# Side-chain swaps in a minibinder for terminal repeat-encoded protein

The binder covers a surface of terminal repeat-encoded protein built mostly from strands, with neighbouring loops and helical residues. Aromatic and charged side chains lie side by side across it. All structures and binding outcomes here are computed, and none comes from an experiment.

Target sequence: MIYKISKHNYYSRFEYSSYLPDEGFAYIDYVDVILIGVDNPRKRKVITLKADEFNPSDFKVGHKYNIIKILWFEKWEWLQP

Starting minibinder, 82 residues: HPRATYYIFKFPVRRGGRTYRYRVYLHVRQPDGAPTAAYRVRVSRAIDGEAEVLAAAEEGTVRSDEEALARTFRLIREAVAQ

The predicted pose of the binder on its target:
Amino acid sequence: MIYKISKHNYYSRFEYSSYLPDEGFAYIDYVDVILIGVDNPRKRKVITLKADEFNPSDFKVGHKYNIIKILWFEKWEWLQP
Amino acid sequence: HPRATYYIFKFPVRRGGRTYRYRVYLHVRQPDGAPTAAYRVRVSRAIDGEAEVLAAAEEGTVRSDEEALARTFRLIREAVAQ
Repeated sequence: MIYKISKHNYYSRFEYSSYLPDEGFAYIDYVDVILIGVDNPRKRKVITLKADEFNPSDFKVGHKYNIIKILWFEKWEWLQP
Repeated sequence: HPRATYYIFKFPVRRGGRTYRYRVYLHVRQPDGAPTAAYRVRVSRAIDGEAEVLAAAEEGTVRSDEEALARTFRLIREAVAQ
């Protein structure tokens, strides 16, 4: 199914981690990458990444992907303009 | 023509009465005309109710998406065994 990157939504959450070495509470910055179905705008996809792992060029607004569900994973093929 | 592909894996692992939620992003990018592609993979893990942390990461070059996937599956197995 073909999706288009609609927007990036940045937010923070106050979270606990017991993983060494960073045990404790911290504000963690996130980004939601929101996609809308090109032929059905009621179809939506959201992926969430930590903001420090996010490169806007990888998920540029307006870019389209053919998203294929495979048994173990999703494959997102960039559709060049 | 240049190409870019993401492979996104999400799966739980139950161990010791806890559920560990894994998220894996593999990015493969090949410039137009290049004989090889650049790959970057990140394996993240979270226990229920806790912040996600990076469990493993790797980057390099591959001749194909199949090679990048093989390296990703190895990295996942190593991260899950920790």

Each variant is made from the baseline, the best design so far, and compared with it.

## I8L/E50D

Problem: What follows from two conservative swaps, I8L in the binder's first strand and E50D in a loop?

Solution: Predicted affinity is lower, so the baseline stays. Leu8 keeps the contacts of Ile8 with target Glu74 and Trp76. Asp50, however, loses the packing on target Tyr16 and hydrogen bonding to Ser18, and binder Tyr6 loses its hydrogen bond to target Asp58. Aspartate may be too short, though neither swap is tested alone.

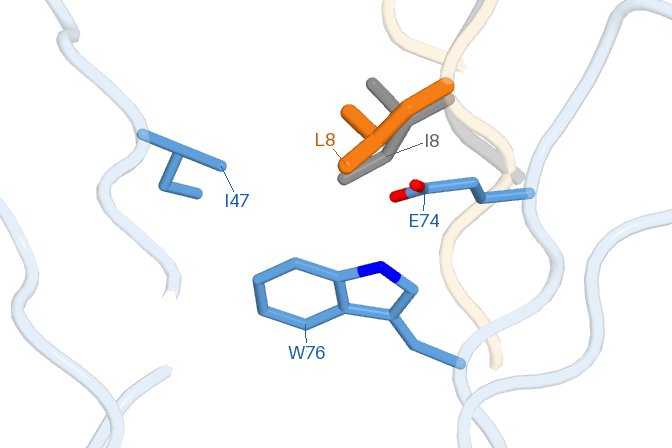
I8L beside target Ile47, Glu74 and Trp76, with the old side chain gray, the new one orange and target residues blue. These views use one predicted model apiece and draw its polar contacts as dashes; the description keeps to bonds found in a majority of the models.

## F9V

Problem: How does F9V, which removes a ring from the first strand, fare?

Solution: It ranks about level and is not kept. Binder Phe9 lies against target Trp72 and Phe73, while valine reaches only Phe73. The Trp72 contact apparently adds little.

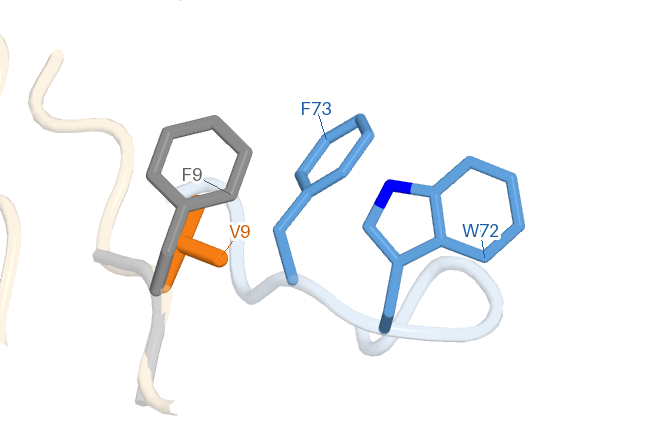
F9V with target Trp72 and Phe73.

## R42Q/I47D/R71L/F73L

Problem: What happens when R42Q/I47D in the third strand joins R71L/F73L in the helix?

Solution: The variant comes out behind in the prediction and is dropped. It has no reliably modelled binding position. In the baseline, binder Arg42 forms a salt bridge with target Glu53, binder Ile47 grazes target Ser18 and Tyr19, and the helix positions make no lasting contact. The loss cannot be assigned to one swap.

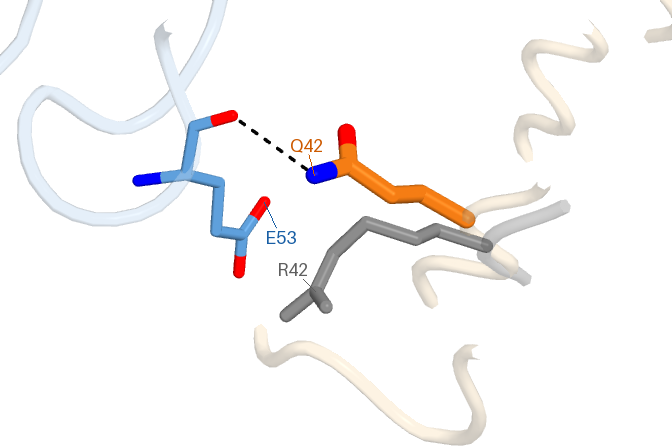
R42Q with target Glu53.

## A51N

Problem: What does A51N, which puts an amide in a binder loop, do?

Solution: It ranks lower, and alanine stays. Asn51 hydrogen-bonds to target Glu15 and the Tyr16 backbone, but alanine's backbone-to-backbone bond with Tyr16 is gone. Binder Glu50 also loses its hold on target Tyr16 and the Ser18 backbone, suggesting that the larger residue shifts the loop.

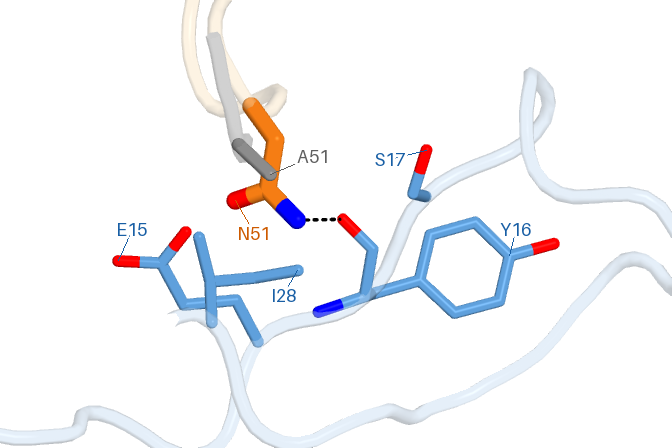
A51N among target Glu15, Tyr16, Ser17 and Ile28.

## A4Q/I8Y/R45N/A46S

Problem: How does A4Q/I8Y in the first strand combine with R45N/A46S in the third?

Solution: Predicted affinity is lower, and none is kept. Gln4 preserves the contacts with target Trp78, Asn45 gains a hydrogen bond to target Tyr19, and Ser46 makes no steady contact. Tyr8 packs against target Ile47 in place of Trp76, a possible cost that this combination does not isolate.

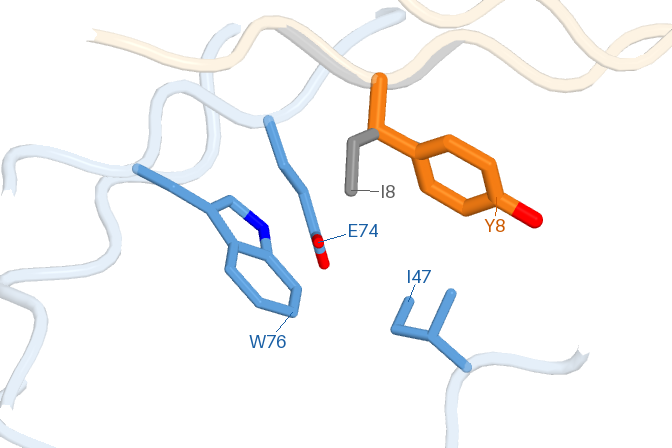
I8Y with target Ile47, Glu74 and Trp76.

## T5Q/Y6E

Problem: Where does T5Q/Y6E, at adjacent first-strand positions, rank?

Solution: Far lower, leaving the baseline in place. Binder Thr5 had rested on target Lys75, and Tyr6 on target Asp58, Phe59 and Trp76. The variant cannot be placed with confidence. Glutamate would plausibly suit this site poorly, bringing a negative charge among aromatic rings and beside an aspartate.

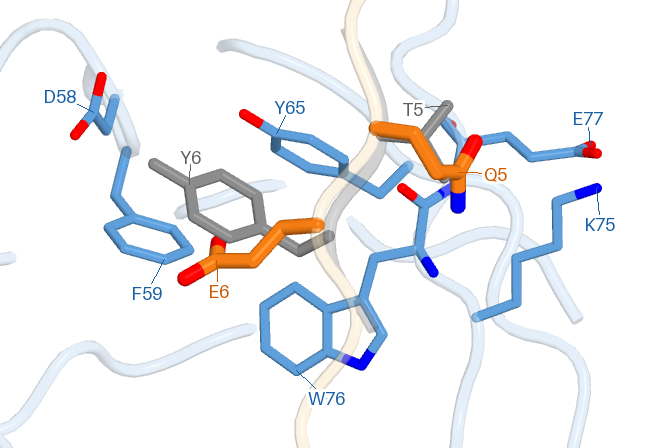
T5Q/Y6E laid onto the earlier design's pose, with target Asp58, Phe59, Tyr65, Lys75 and Trp76.

## Y6I

Problem: What is the effect of Y6I, a branched hydrocarbon in place of the first-strand phenol?

Solution: Predicted affinity is far higher, and this becomes the baseline. Ile6 gives up contact with target Asp58, keeps Phe59 and Trp76, and adds Tyr65. Binder His27 now packs against target Asp58 and Phe59, while binder Arg29 forms a salt bridge with Asp58. A wholly nonpolar side chain seems to suit the aromatic pocket while letting its neighbours engage the aspartate.

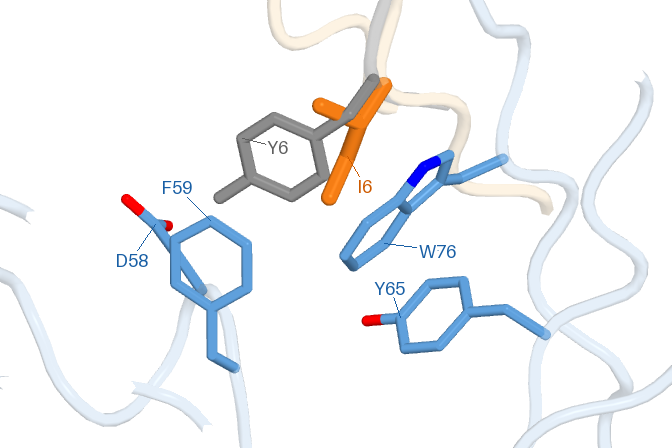
Y6I with target Asp58, Phe59, Tyr65 and Trp76.

## H27N

Problem: How does the design respond to H27N in the second strand?

Solution: It comes out behind in the prediction, so histidine remains. Asn27 loses the packing against target Asp58 and Phe59, probably because a small amide cannot cover what the ring did. A hydrogen bond from the backbone of binder Ile47 to target Tyr19 also disappears.

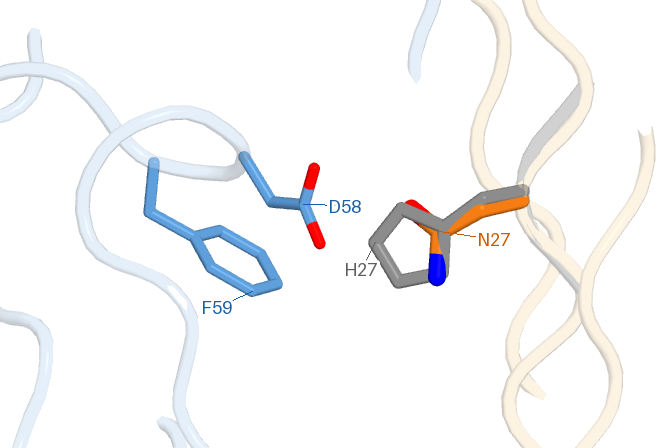
H27N with target Asp58 and Phe59.

## P2E/Y25H/R42H/R63A

Problem: What comes of P2E/Y25H/R42H/R63A, spread over three strands and a loop?

Solution: The variant ranks higher, and all four swaps carry forward. Glu2 packs against target Trp78 and hydrogen-bonds through its backbone to Gln80, where proline only packed. His25 keeps target Leu49 but loses Ile47 and Phe59, and His42 loses steady contact with target Glu53. Position 63 stays off the interface, and binder Arg23 loses its bond to target Thr48. With so much lost, the contacts do not readily explain the gain.

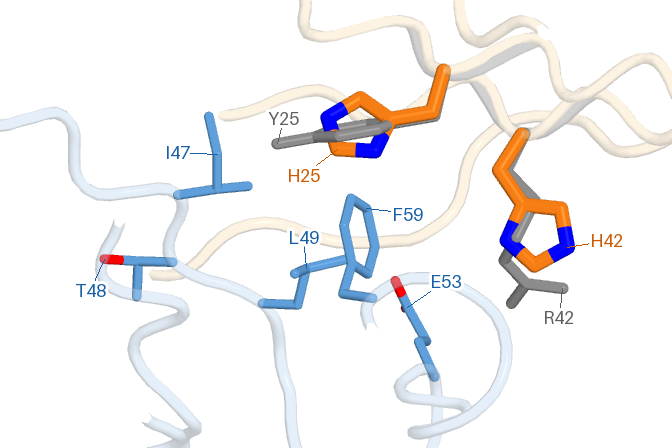
Y25H/R42H with target Ile47, Thr48, Leu49, Glu53 and Phe59.

## I6F/E52Q

Problem: What happens with I6F/E52Q, which returns a ring to position 6 and neutralizes a loop charge?

Solution: Predicted affinity is about unchanged, and the baseline holds. Phe6 keeps target Phe59 and Trp76 while trading Tyr65 for Ile47. Gln52 retains the backbone hydrogen bond to target Lys50. This hints that tyrosine's drawback at position 6 is its hydroxyl more than its ring.

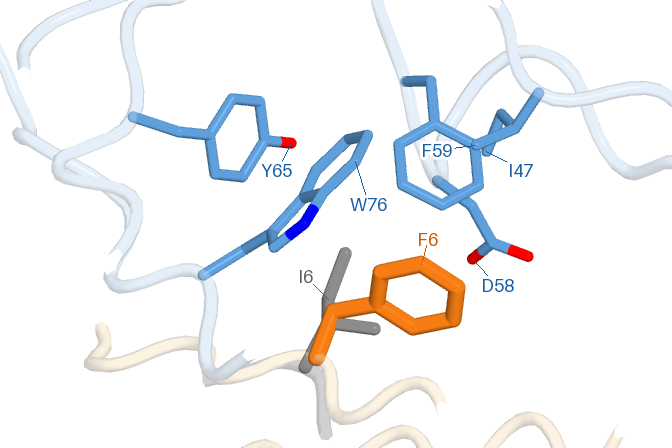
I6F among target Ile47, Asp58, Phe59, Tyr65 and Trp76.

## A4R/H25M

Problem: How do the flexible side chains of A4R/H25M fare in the first and second strands?

Solution: The pair comes out ahead in the prediction and joins the baseline. Arg4 keeps alanine's backbone bond and packing with target Trp78. Met25 contacts target Phe59 where histidine touched Leu49, and binder Arg23 regains its bond to the target Thr48 backbone. Methionine against an aromatic ring may help, as may arginine against tryptophan, but their shares are unknown.

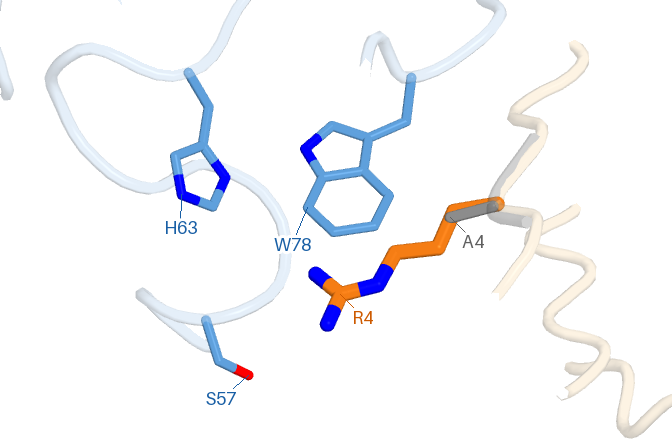
A4R with target Ser57, His63 and Trp78.

## R4D/T5M/Y7R/R40H

Problem: What results from R4D/T5M/Y7R in the first strand together with R40H in the third?

Solution: Predicted affinity is far lower, and the swaps are discarded. No dependable model of the complex emerges. In the baseline, binder Arg4, Thr5 and Tyr7 together cover target Trp78, Lys75 and Phe73, and Arg40 pairs with target Asp58. Putting arginine near Lys75 and removing a salt-bridge partner could both hurt.

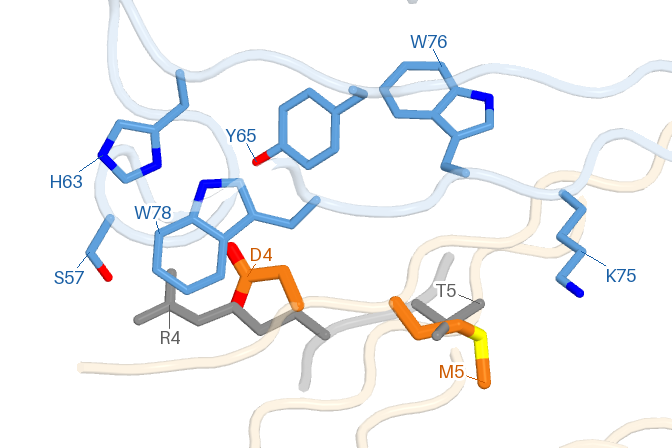
R4D/T5M with target Ser57, His63, Tyr65, Lys75, Trp76 and Trp78.

## H1R/H42Y

Problem: What does H1R/H42Y do at the binder's amino terminus and third strand?

Solution: The ranking hardly moves, and neither swap is adopted. Arg1 rests against target Gln80 as histidine did. His42 only brushes target Glu53 and Tyr42 finds no steady partner, so the interface changes little.

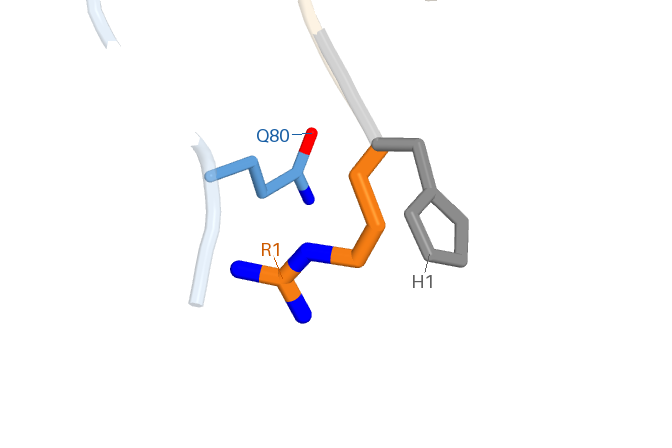
H1R with target Gln80.

## H27F/V28I/H42R/E78Q

Problem: Where do the strand swaps H27F/V28I/H42R place the design when joined by E78Q in the helix?

Solution: About level with the baseline in the prediction, so they are not kept. Phe27 covers target Asp58 and Phe59 as histidine did, which fits a preference for a ring. Ile28 and Gln78 make no lasting contact. Arg42 restores the salt bridge to target Glu53, without a net gain for this combination.

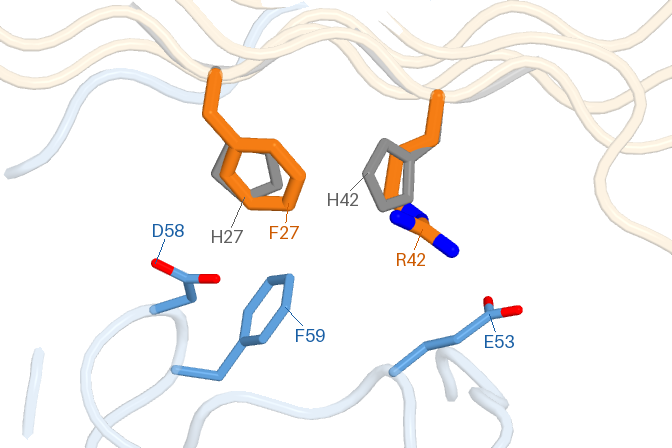
H27F/H42R with target Glu53, Asp58 and Phe59.

## R40K

Problem: How does R40K, an exchange of basic residues in the third strand, compare?

Solution: Predicted affinity is much the same, and arginine stays. Lysine preserves the salt bridge with target Asp58, suggesting that either positive group serves.

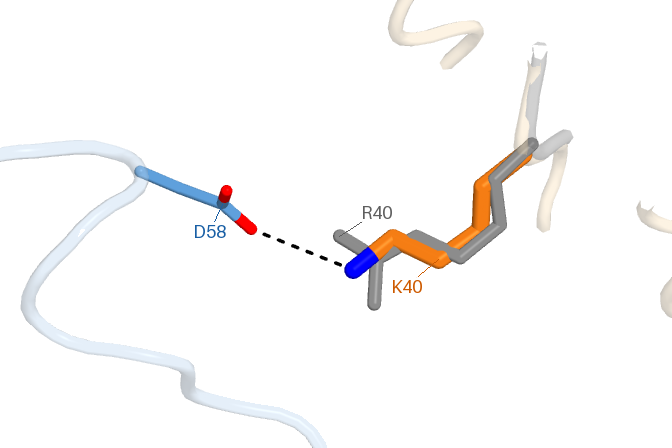
R40K with target Asp58.

## E50Y

Problem: What follows when E50Y replaces a loop acid with an aromatic residue?

Solution: It ranks alongside the baseline and is not carried forward. Tyr50 packs against target Tyr16 and Ser18 but lacks glutamate's hydrogen bonds, and binder Ile47 loses its packing on target Tyr19. The ring's packing may offset these losses.

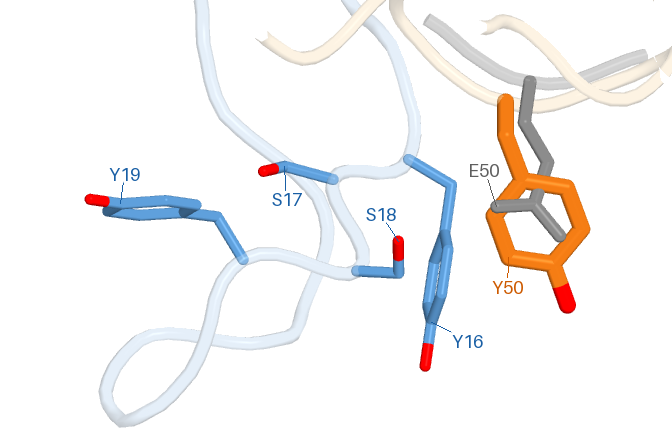
E50Y with target Tyr16, Ser17, Ser18 and Tyr19.

## What the predictions favor

The best design carries P2E/A4R/Y6I/Y25M/R42H/R63A. It ranks far higher than the start, and its interface is predicted with confidence.

Final sequence: HERRTIYIFKFPVRRGGRTYRYRVMLHVRQPDGAPTAAYRVHVSRAIDGEAEVLAAAEEGTVASDEEALARTFRLIREAVAQ

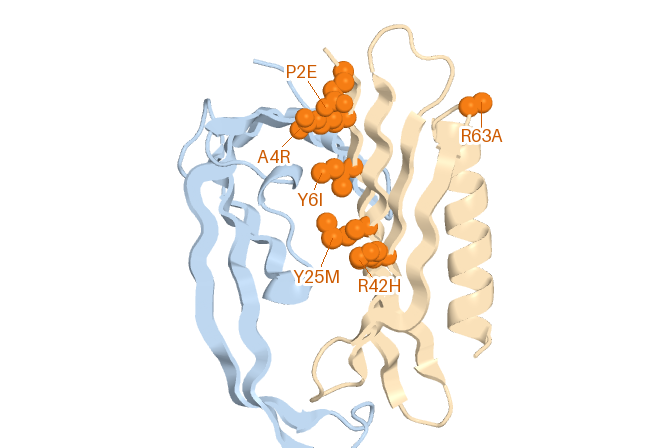
The whole final complex, with the target pale blue, the binder pale orange and side chains that differ from the start as orange spheres.

The predictions favor a binder strand whose positions 4, 6 and 8 pair backbone to backbone with target Trp78, Trp76 and Glu74. The clearest preference is for a nonpolar side chain at position 6, isoleucine or apparently phenylalanine, against target Phe59 and Trp76. Nearby, the binder is best served by a ring at 27, with Arg29 and either arginine or lysine at 40 facing target Asp58. Binder Arg4 and Met25 are supported only as a pair.

Against target Tyr16 and Ser18, the predictions favor alanine at binder position 51 and a side chain with enough reach at 50, such as glutamate or tyrosine. Binder positions 1, 9 and 42 appear more tolerant.

The choices to avoid in the binder are tyrosine at 6 and asparagine at 27 or 51. Acids at 4 or 6, arginine at 7, replacements for Ile8 and aspartate at 50 are also suspect, though each ranks lower only as part of a combination.